The target was the prepilin-type processing-associated H-X9-DG protein from Nitrobacteraceae.

Target sequence: MSALMTKPVAAPTAIAVSEHLDRLELTMEGQRLELSAGRLRAACKCAHCLRARIDGVFPAQFDGIAITTVAPIGGYAVNIGFSDGHVRGIYPWAYLLQLSAA

Starting minibinder sequence: SNHMKLDPENDEITLDLDMPSDITYTTKAKSVKRISKDRYYPTFTVTATRGGKTKTFEIKNFIIEEDKLDDFAEGVKPLILANLQ

Folding the sequences together gives this model.
């Protein structure tokens, strides 16, 4: 066999925001994953956050951050809004898995 | 033509999706709470069947803005389809 078959990252079977709005919880490929709102906010790769990183003004941490909106996108990602007013974050399932493993 | 309605007084969710005719699905609400004038905090499942294969997808404690309900439904449709593959 000369080629490897790779599987795309499967969509989660469950998505939840924790009761205190401080964590995103997922069930992906039978595994439960948790990511704090602060970590998700700090990991945002939208154009505005990328620009802030390039300009050296992106915060090192986000204290007291809550998740304020969650919306699925196209079967491959989720849009997450935060209590600081930032609503541009788009998180593909593969990126959420990567963040959870670090 | 994908639509979602929330009824927090009766803990009901209506999800009307333009799905392929070989898919059946049902929505079961666990709770629907209004958390502010224009924001809801639903927990619900969607159970979908295609060709004898049944999958249940859970949305728990999502925060949804009232004027984004139909946009949310647009996002849920492809997520259900991805789970049926």
């Amino acid at each position: 066999m000369s080629a490897l078959m790779t599987k795309p990252v499967a969509a989660p079977t469950a998505i939840a925001v924790s009761e205190h709005l401080d964590r995103l919880e997922l069930t992906m490929e039978g595994q439960r994953l948790e990511l704090s709102a602060g970590r998700l906010r700090a990991a945002c790769k939208c154009a505005h956050c990328l620009r802030a990183r390039i300009d050296g003004v992106f915060p090192a941490q986000f204290d007291g951050i809550a998740i304020t909106t969650v919306a699925p996108i196209g079967g491959y990602a989720v849009n997450i809004g935060f209590s600081d007013g930032h609503v541009r974050g788009i998180y593909p399932w593969a990126y959420l898995l990567q963040l959870s493993a670090a | 033509s994908n639509h979602m309605k929330l009824d927090p007084e009766n803990d009901e969710i209506t999800l009307d999706l333009d799905m392929p005719s070989d898919i059946t699905y049902t929505t079961k609400a666990k709770s629907v709470k209004r958390i502010s004038k224009d924001r809801y905090y639903p927990t619900f499942t969607v159970t979908a069947t295609r060709g004898g294969k049944t999958k249940t997808f859970e949305i728990k404690n999502f925060i949804i803005e009232e004027d984004k309900l139909d946009d949310f439904a647009e996002g849920v449709k492809p997520l259900i389809l991805a789970n049926l593959q």

All structures and binding effects described here were predicted by computation rather than measured.

The first candidate made the swaps E58P+F72D in the starting design, the initial reference. Binder E58 had formed backbone hydrogen bonds with target T13 and I15 and touched A14, while helical F72 lay against target A71 and P72. A large predicted loss followed, with no reliable bound pose. Proline lacks the amide hydrogen used in strand pairing, and aspartate suits a nonpolar patch poorly, so either could have been responsible.

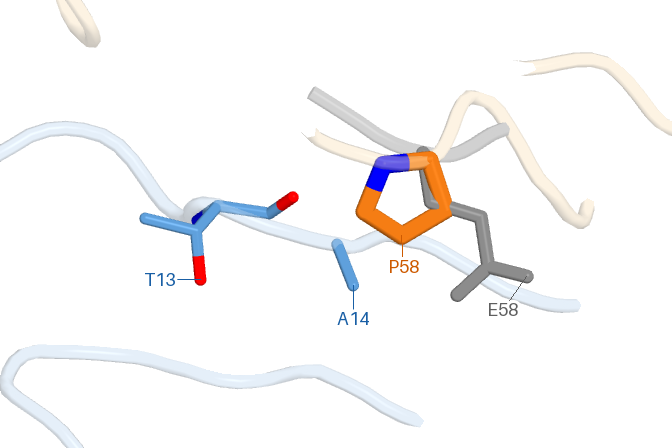
E58P laid onto the reference pose near target T13 and A14, with the old side chain gray, the new one orange and target residues blue. Here and below, any dashes link polar atoms that lie close in one sampled model; the text goes by what most predictions agree on, which may be fewer bonds.

N83Y replaced a helix residue that hydrogen-bonded to the backbone of target P12. This candidate was predicted to bind more weakly. Its placement was uncertain, but tyrosine was probably too long to reproduce the bond.

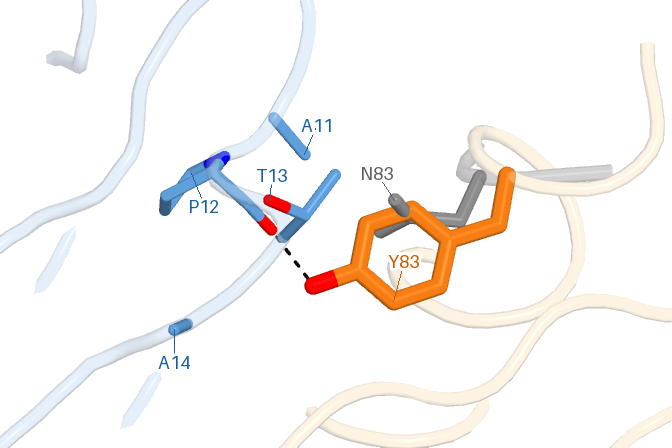
N83Y beside target A11, P12, T13 and A14.

F72V+L79F changed two helix residues that both touched target P72, the first also reaching A71. The pair was expected to hurt. No dependable pose emerged, although shrinking one side chain while enlarging the other may have spoiled the helix's fit.

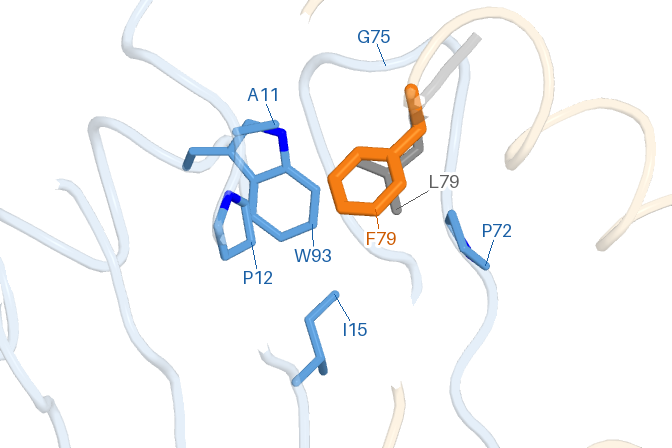
L79F among target P12, I15, P72 and W93.

K60E reversed the charge of a strand residue that paired with the backbone of target I15 and V17 and contacted A16. Predicted binding weakened sharply, and the binder could not be placed with confidence. Since glutamate can make the same backbone bonds, its negative charge was a plausible cause.

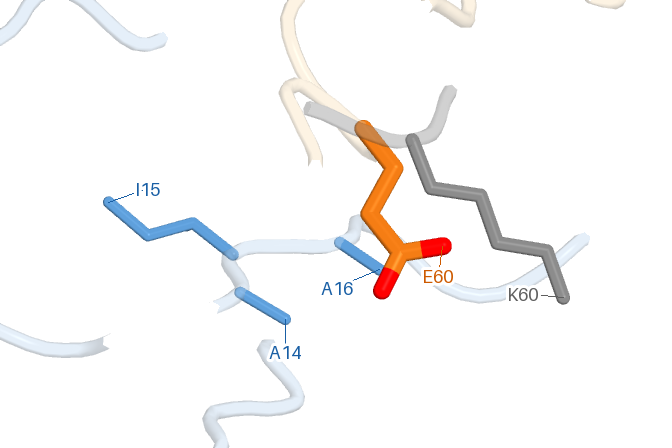
K60E laid onto the reference pose near target A14, I15 and A16.

In Y41M+P78A, the original strand tyrosine had touched target L21, and the helix proline target G74 and G75. The candidate was expected to be a much stronger binder and became the reference. Binder M41 only grazed L21, and A78 retained G74. Elsewhere, binder N83 gained target A11, while F57 lost its packing against target P12, T13 and I15. Removing proline may have steadied the helix, but neither swap was tested alone.

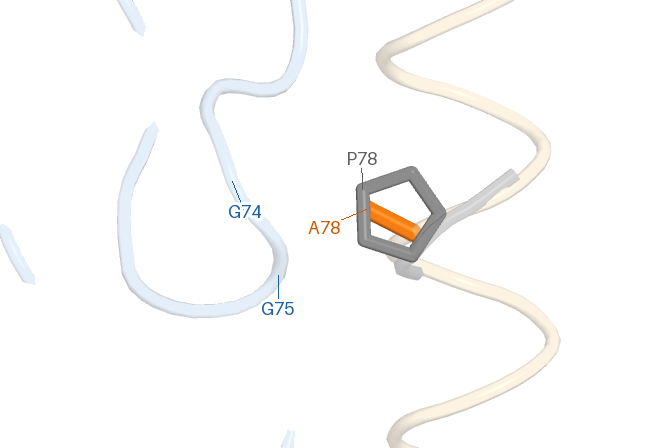
P78A next to target G74 and G75.

F57L altered a strand residue that now only brushed target P12 and T13. It brought a large predicted gain and was carried forward. L57 settled against target T13, binder L79 reached target W93, and the N83 contact with target A11 disappeared. The smaller leucine perhaps let the strand and helix seat better together.

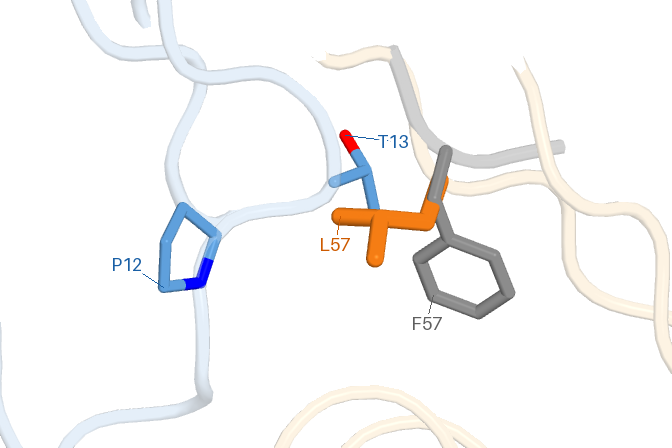
F57L beside target P12 and T13.

E58H+N61W combined a swap at the strand position paired with target T13 and I15 with one at a loop asparagine hydrogen-bonded to the backbone of target V17. The result was predicted to bind far more weakly. H58 preserved the pairing, whereas W61 spread across target V17, S18 and E19 without the hydrogen bond, and binder L79 left target W93. The missing bond or added bulk may have mattered, though the swaps were not separated.

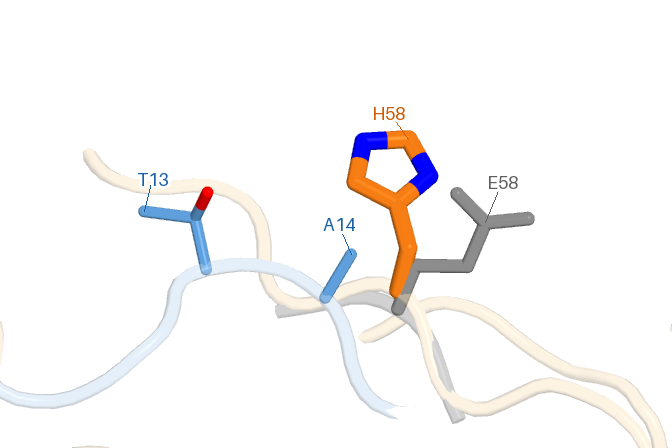
E58H alongside target T13 and A14.

Before R39F+L79A, binder strand residue R39 had bonded to the backbone of target T68, and L79 had rested on target P72 and W93. These swaps were expected to hurt considerably. F39 scarcely reached target T69, A79 only skimmed target A11 and G75, and binder N83 moved its hydrogen bond from target P12 to A11. Losing either the arginine's bond or the leucine's nonpolar packing could account for the result.

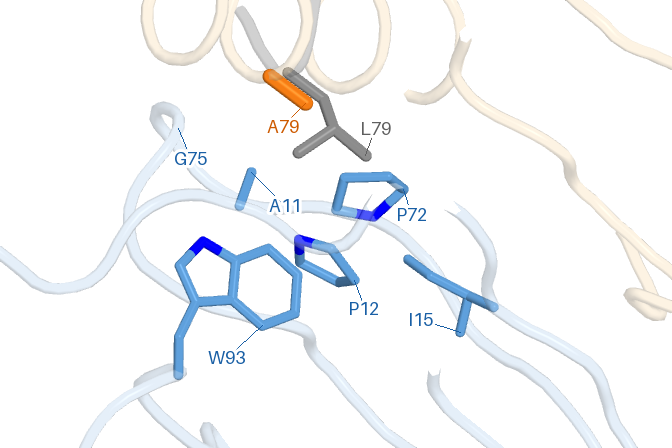
L79A with target A11, P72, G75 and W93.

I59F+F62I exchanged side chains between a strand position hardly touching target I15 and a loop position contacting target I15 and V70. Predicted to bind more tightly, this candidate became the reference. F59 now packed against I15, while I62 kept both partners. Relocating the aromatic ring apparently covered this hydrophobic patch better, although the gain belonged to the pair.

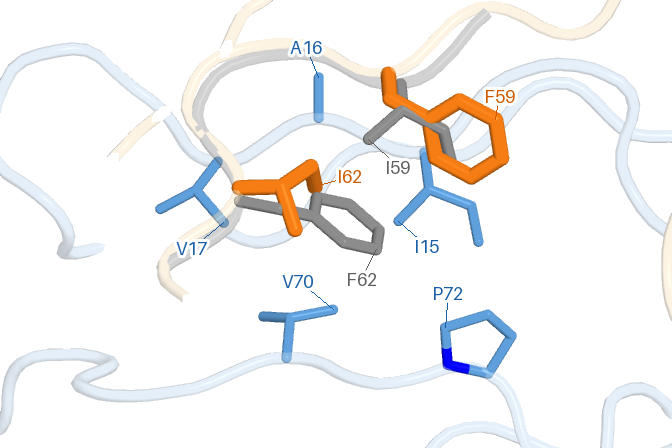
I59F+F62I around target I15, V17 and V70.

E58V put a branched, nonpolar residue at the strand position facing target A14. Predicted binding was essentially unchanged. Valine kept that contact and the backbone bonds to target T13 and I15, suggesting that the main chain mattered more here than the glutamate.

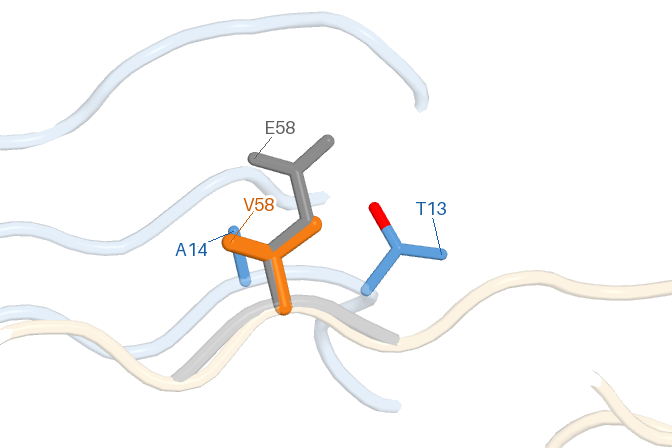
E58V opposite target T13 and A14.

K60F removed the charge from the strand residue lying against target A16. The swap was expected neither to help nor to hurt. Phenylalanine maintained that contact and the pairing with target I15 and V17. Positive charge thus seemed dispensable, and the K60E result more likely reflected the introduction of an acid.

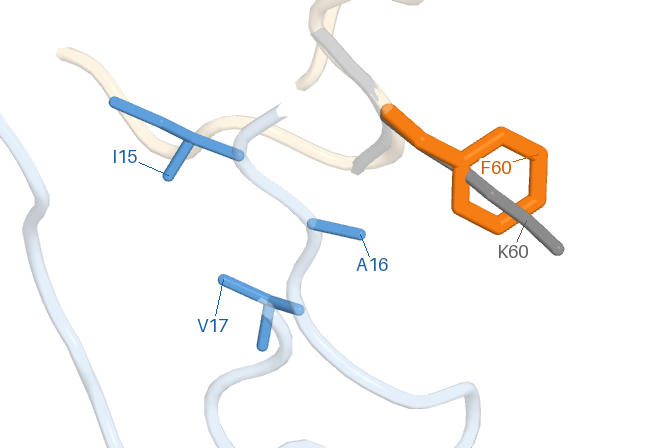
K60F along target I15, A16 and V17.

F72P replaced the binder ring that covered target A71 and P72, and a weaker binder was expected. The proline made no lasting contact with the target, although binder I63 picked up target I67. Loss of the ring's packing was the likely cause, possibly compounded by helix distortion.

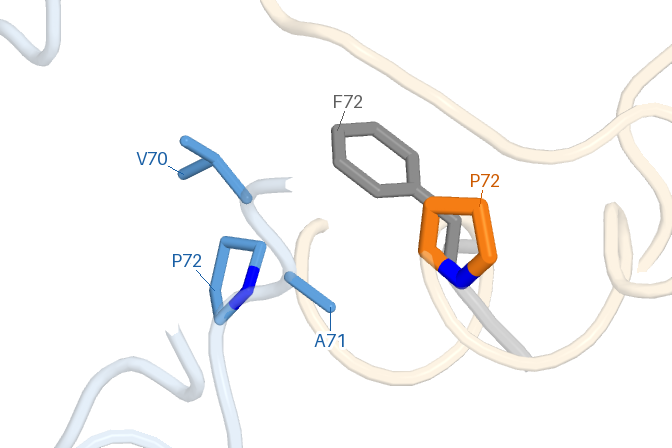
F72P near target V70, A71 and P72.

I63T changed a loop residue that touched target L21, T68 and T69 and shared a backbone hydrogen bond with V70. The prediction stayed about level with the reference. Threonine retained only the T68 contact and the backbone bond, which implied that the remaining packing contributed little.

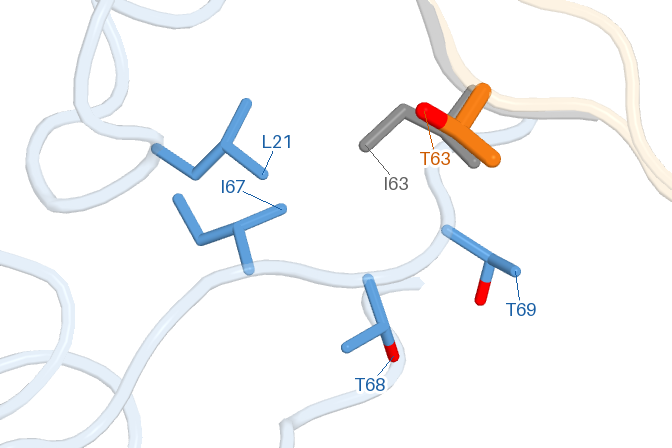
I63T among target L21, I67, T68 and T69.

E58M+N61Y revisited the binder residues resting on target A14 and V17, respectively. No appreciable change in binding was predicted. M58 preserved the strand pairing, and Y61 touched target V17 and E19 but gave up the hydrogen bond. That bond therefore appeared replaceable, and its loss alone was unlikely to explain E58H+N61W.

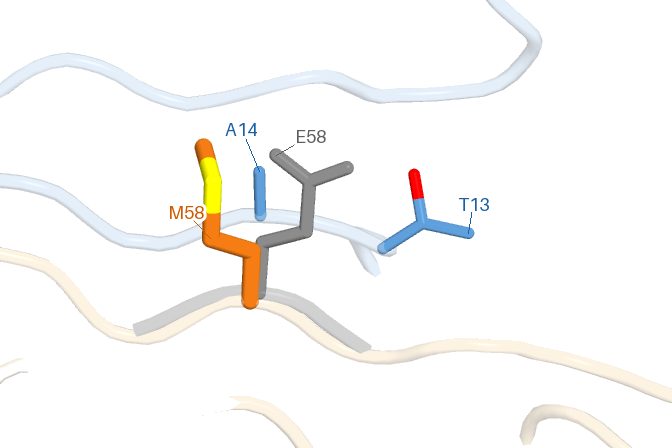
E58M beside target T13 and A14.

G75E+N83A altered a binder helix glycine that just reached target P72, together with the asparagine bonded to target P12. The predicted loss was large. E75 contacted target P72 and I73 and bonded to the G74 backbone, while A83 had no stable partner. Binder F72 lost target A71, and L79 shifted from target P12 and W93 to P72. The glutamate may have displaced the helix, or the missing asparagine may have loosened it.

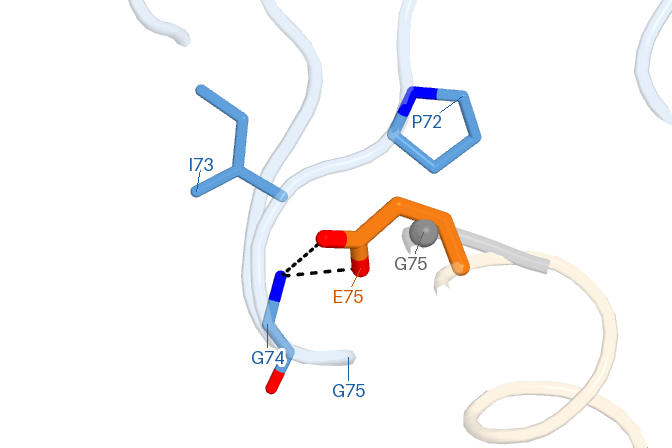
Binder G75E facing target P72, I73, G74 and G75.

F72V+G75V placed valines at the ring position over target A71 and P72 and at the nearby binder glycine. This candidate was expected to be a far weaker binder. V75 met target P72 and I73, but V72 had no persistent contact, and binder I62, I63 and A78 lost target V70, L21 and G74, respectively. Both the absent ring and crowding at position 75 were plausible contributors.

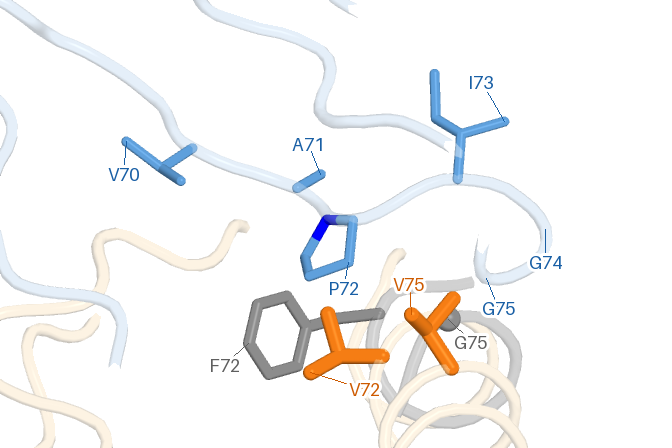
F72V+G75V along the target stretch from V70 to G75.

T56Y+G75W enlarged two binder residues in marginal contact with target T13 and P72, respectively. Much weaker binding was predicted. Y56 remained peripheral on its strand, whereas W75 reached target I15, P72 and W93 and bonded to the G74 backbone. Meanwhile, binder F59, I62 and F72 lost target I15, V70 and A71, respectively. Again, a side chain at position 75 seemed to gain contacts at the expense of existing ones, although it was never tested alone.

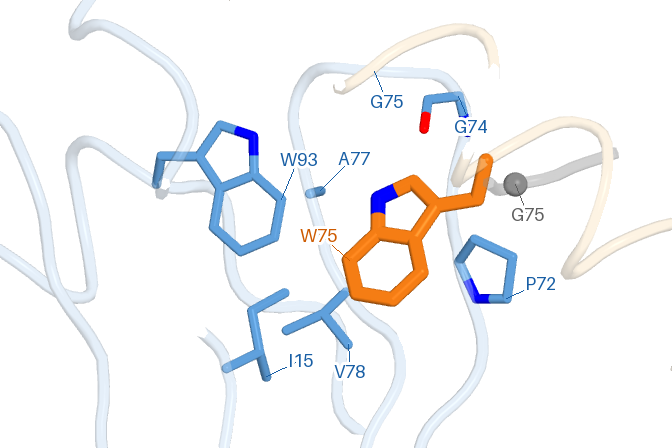
Binder G75W near target I15, P72, G74 and W93.

The best design overall carried Y41M+F57L+I59F+F62I+P78A. It was predicted to bind far more tightly than the starting design, through a confidently modelled interface.

Final sequence: SNHMKLDPENDEITLDLDMPSDITYTTKAKSVKRISKDRYMPTFTVTATRGGKTKTLEFKNIIIEEDKLDDFAEGVKALILANLQ

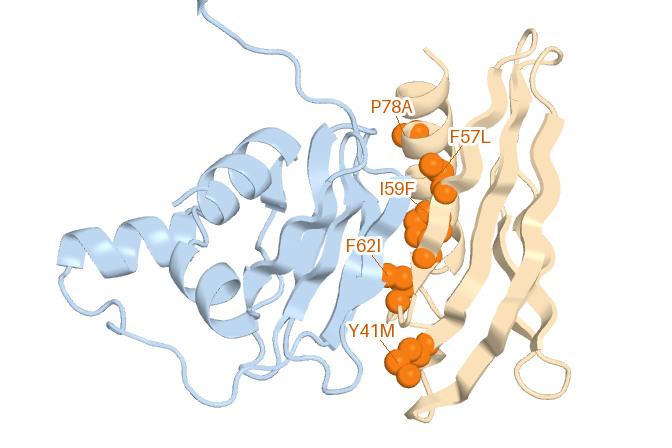
The final complex, with the target pale blue, the binder pale orange and side chains differing from the start as orange spheres.

Taken together, the predictions favored a binder that paired its backbone with target T13, I15 and V17 through positions 58 and 60, and with target V70 through position 63. Those side chains could vary, with valine or methionine tolerated at 58, phenylalanine at 60 and threonine at 63. Nonpolar packing surrounded this pairing, with binder L57 on target T13, F59 and I62 around target I15, F72 over target A71 and P72, and L79 against target P12 and W93. Binder M41 and A78 were favored as a pair. Asparagine was preferred at 83, where it bonded to target P12, while 61 accepted asparagine or tyrosine.

The predictions disfavored glutamate at binder position 60, proline at 72 and tyrosine at 83. On the less direct evidence of paired swaps, they also argued against proline in the pairing strand, small residues at 72 or 79, tryptophan at 61, removal of R39, and anything larger than glycine at binder position 75.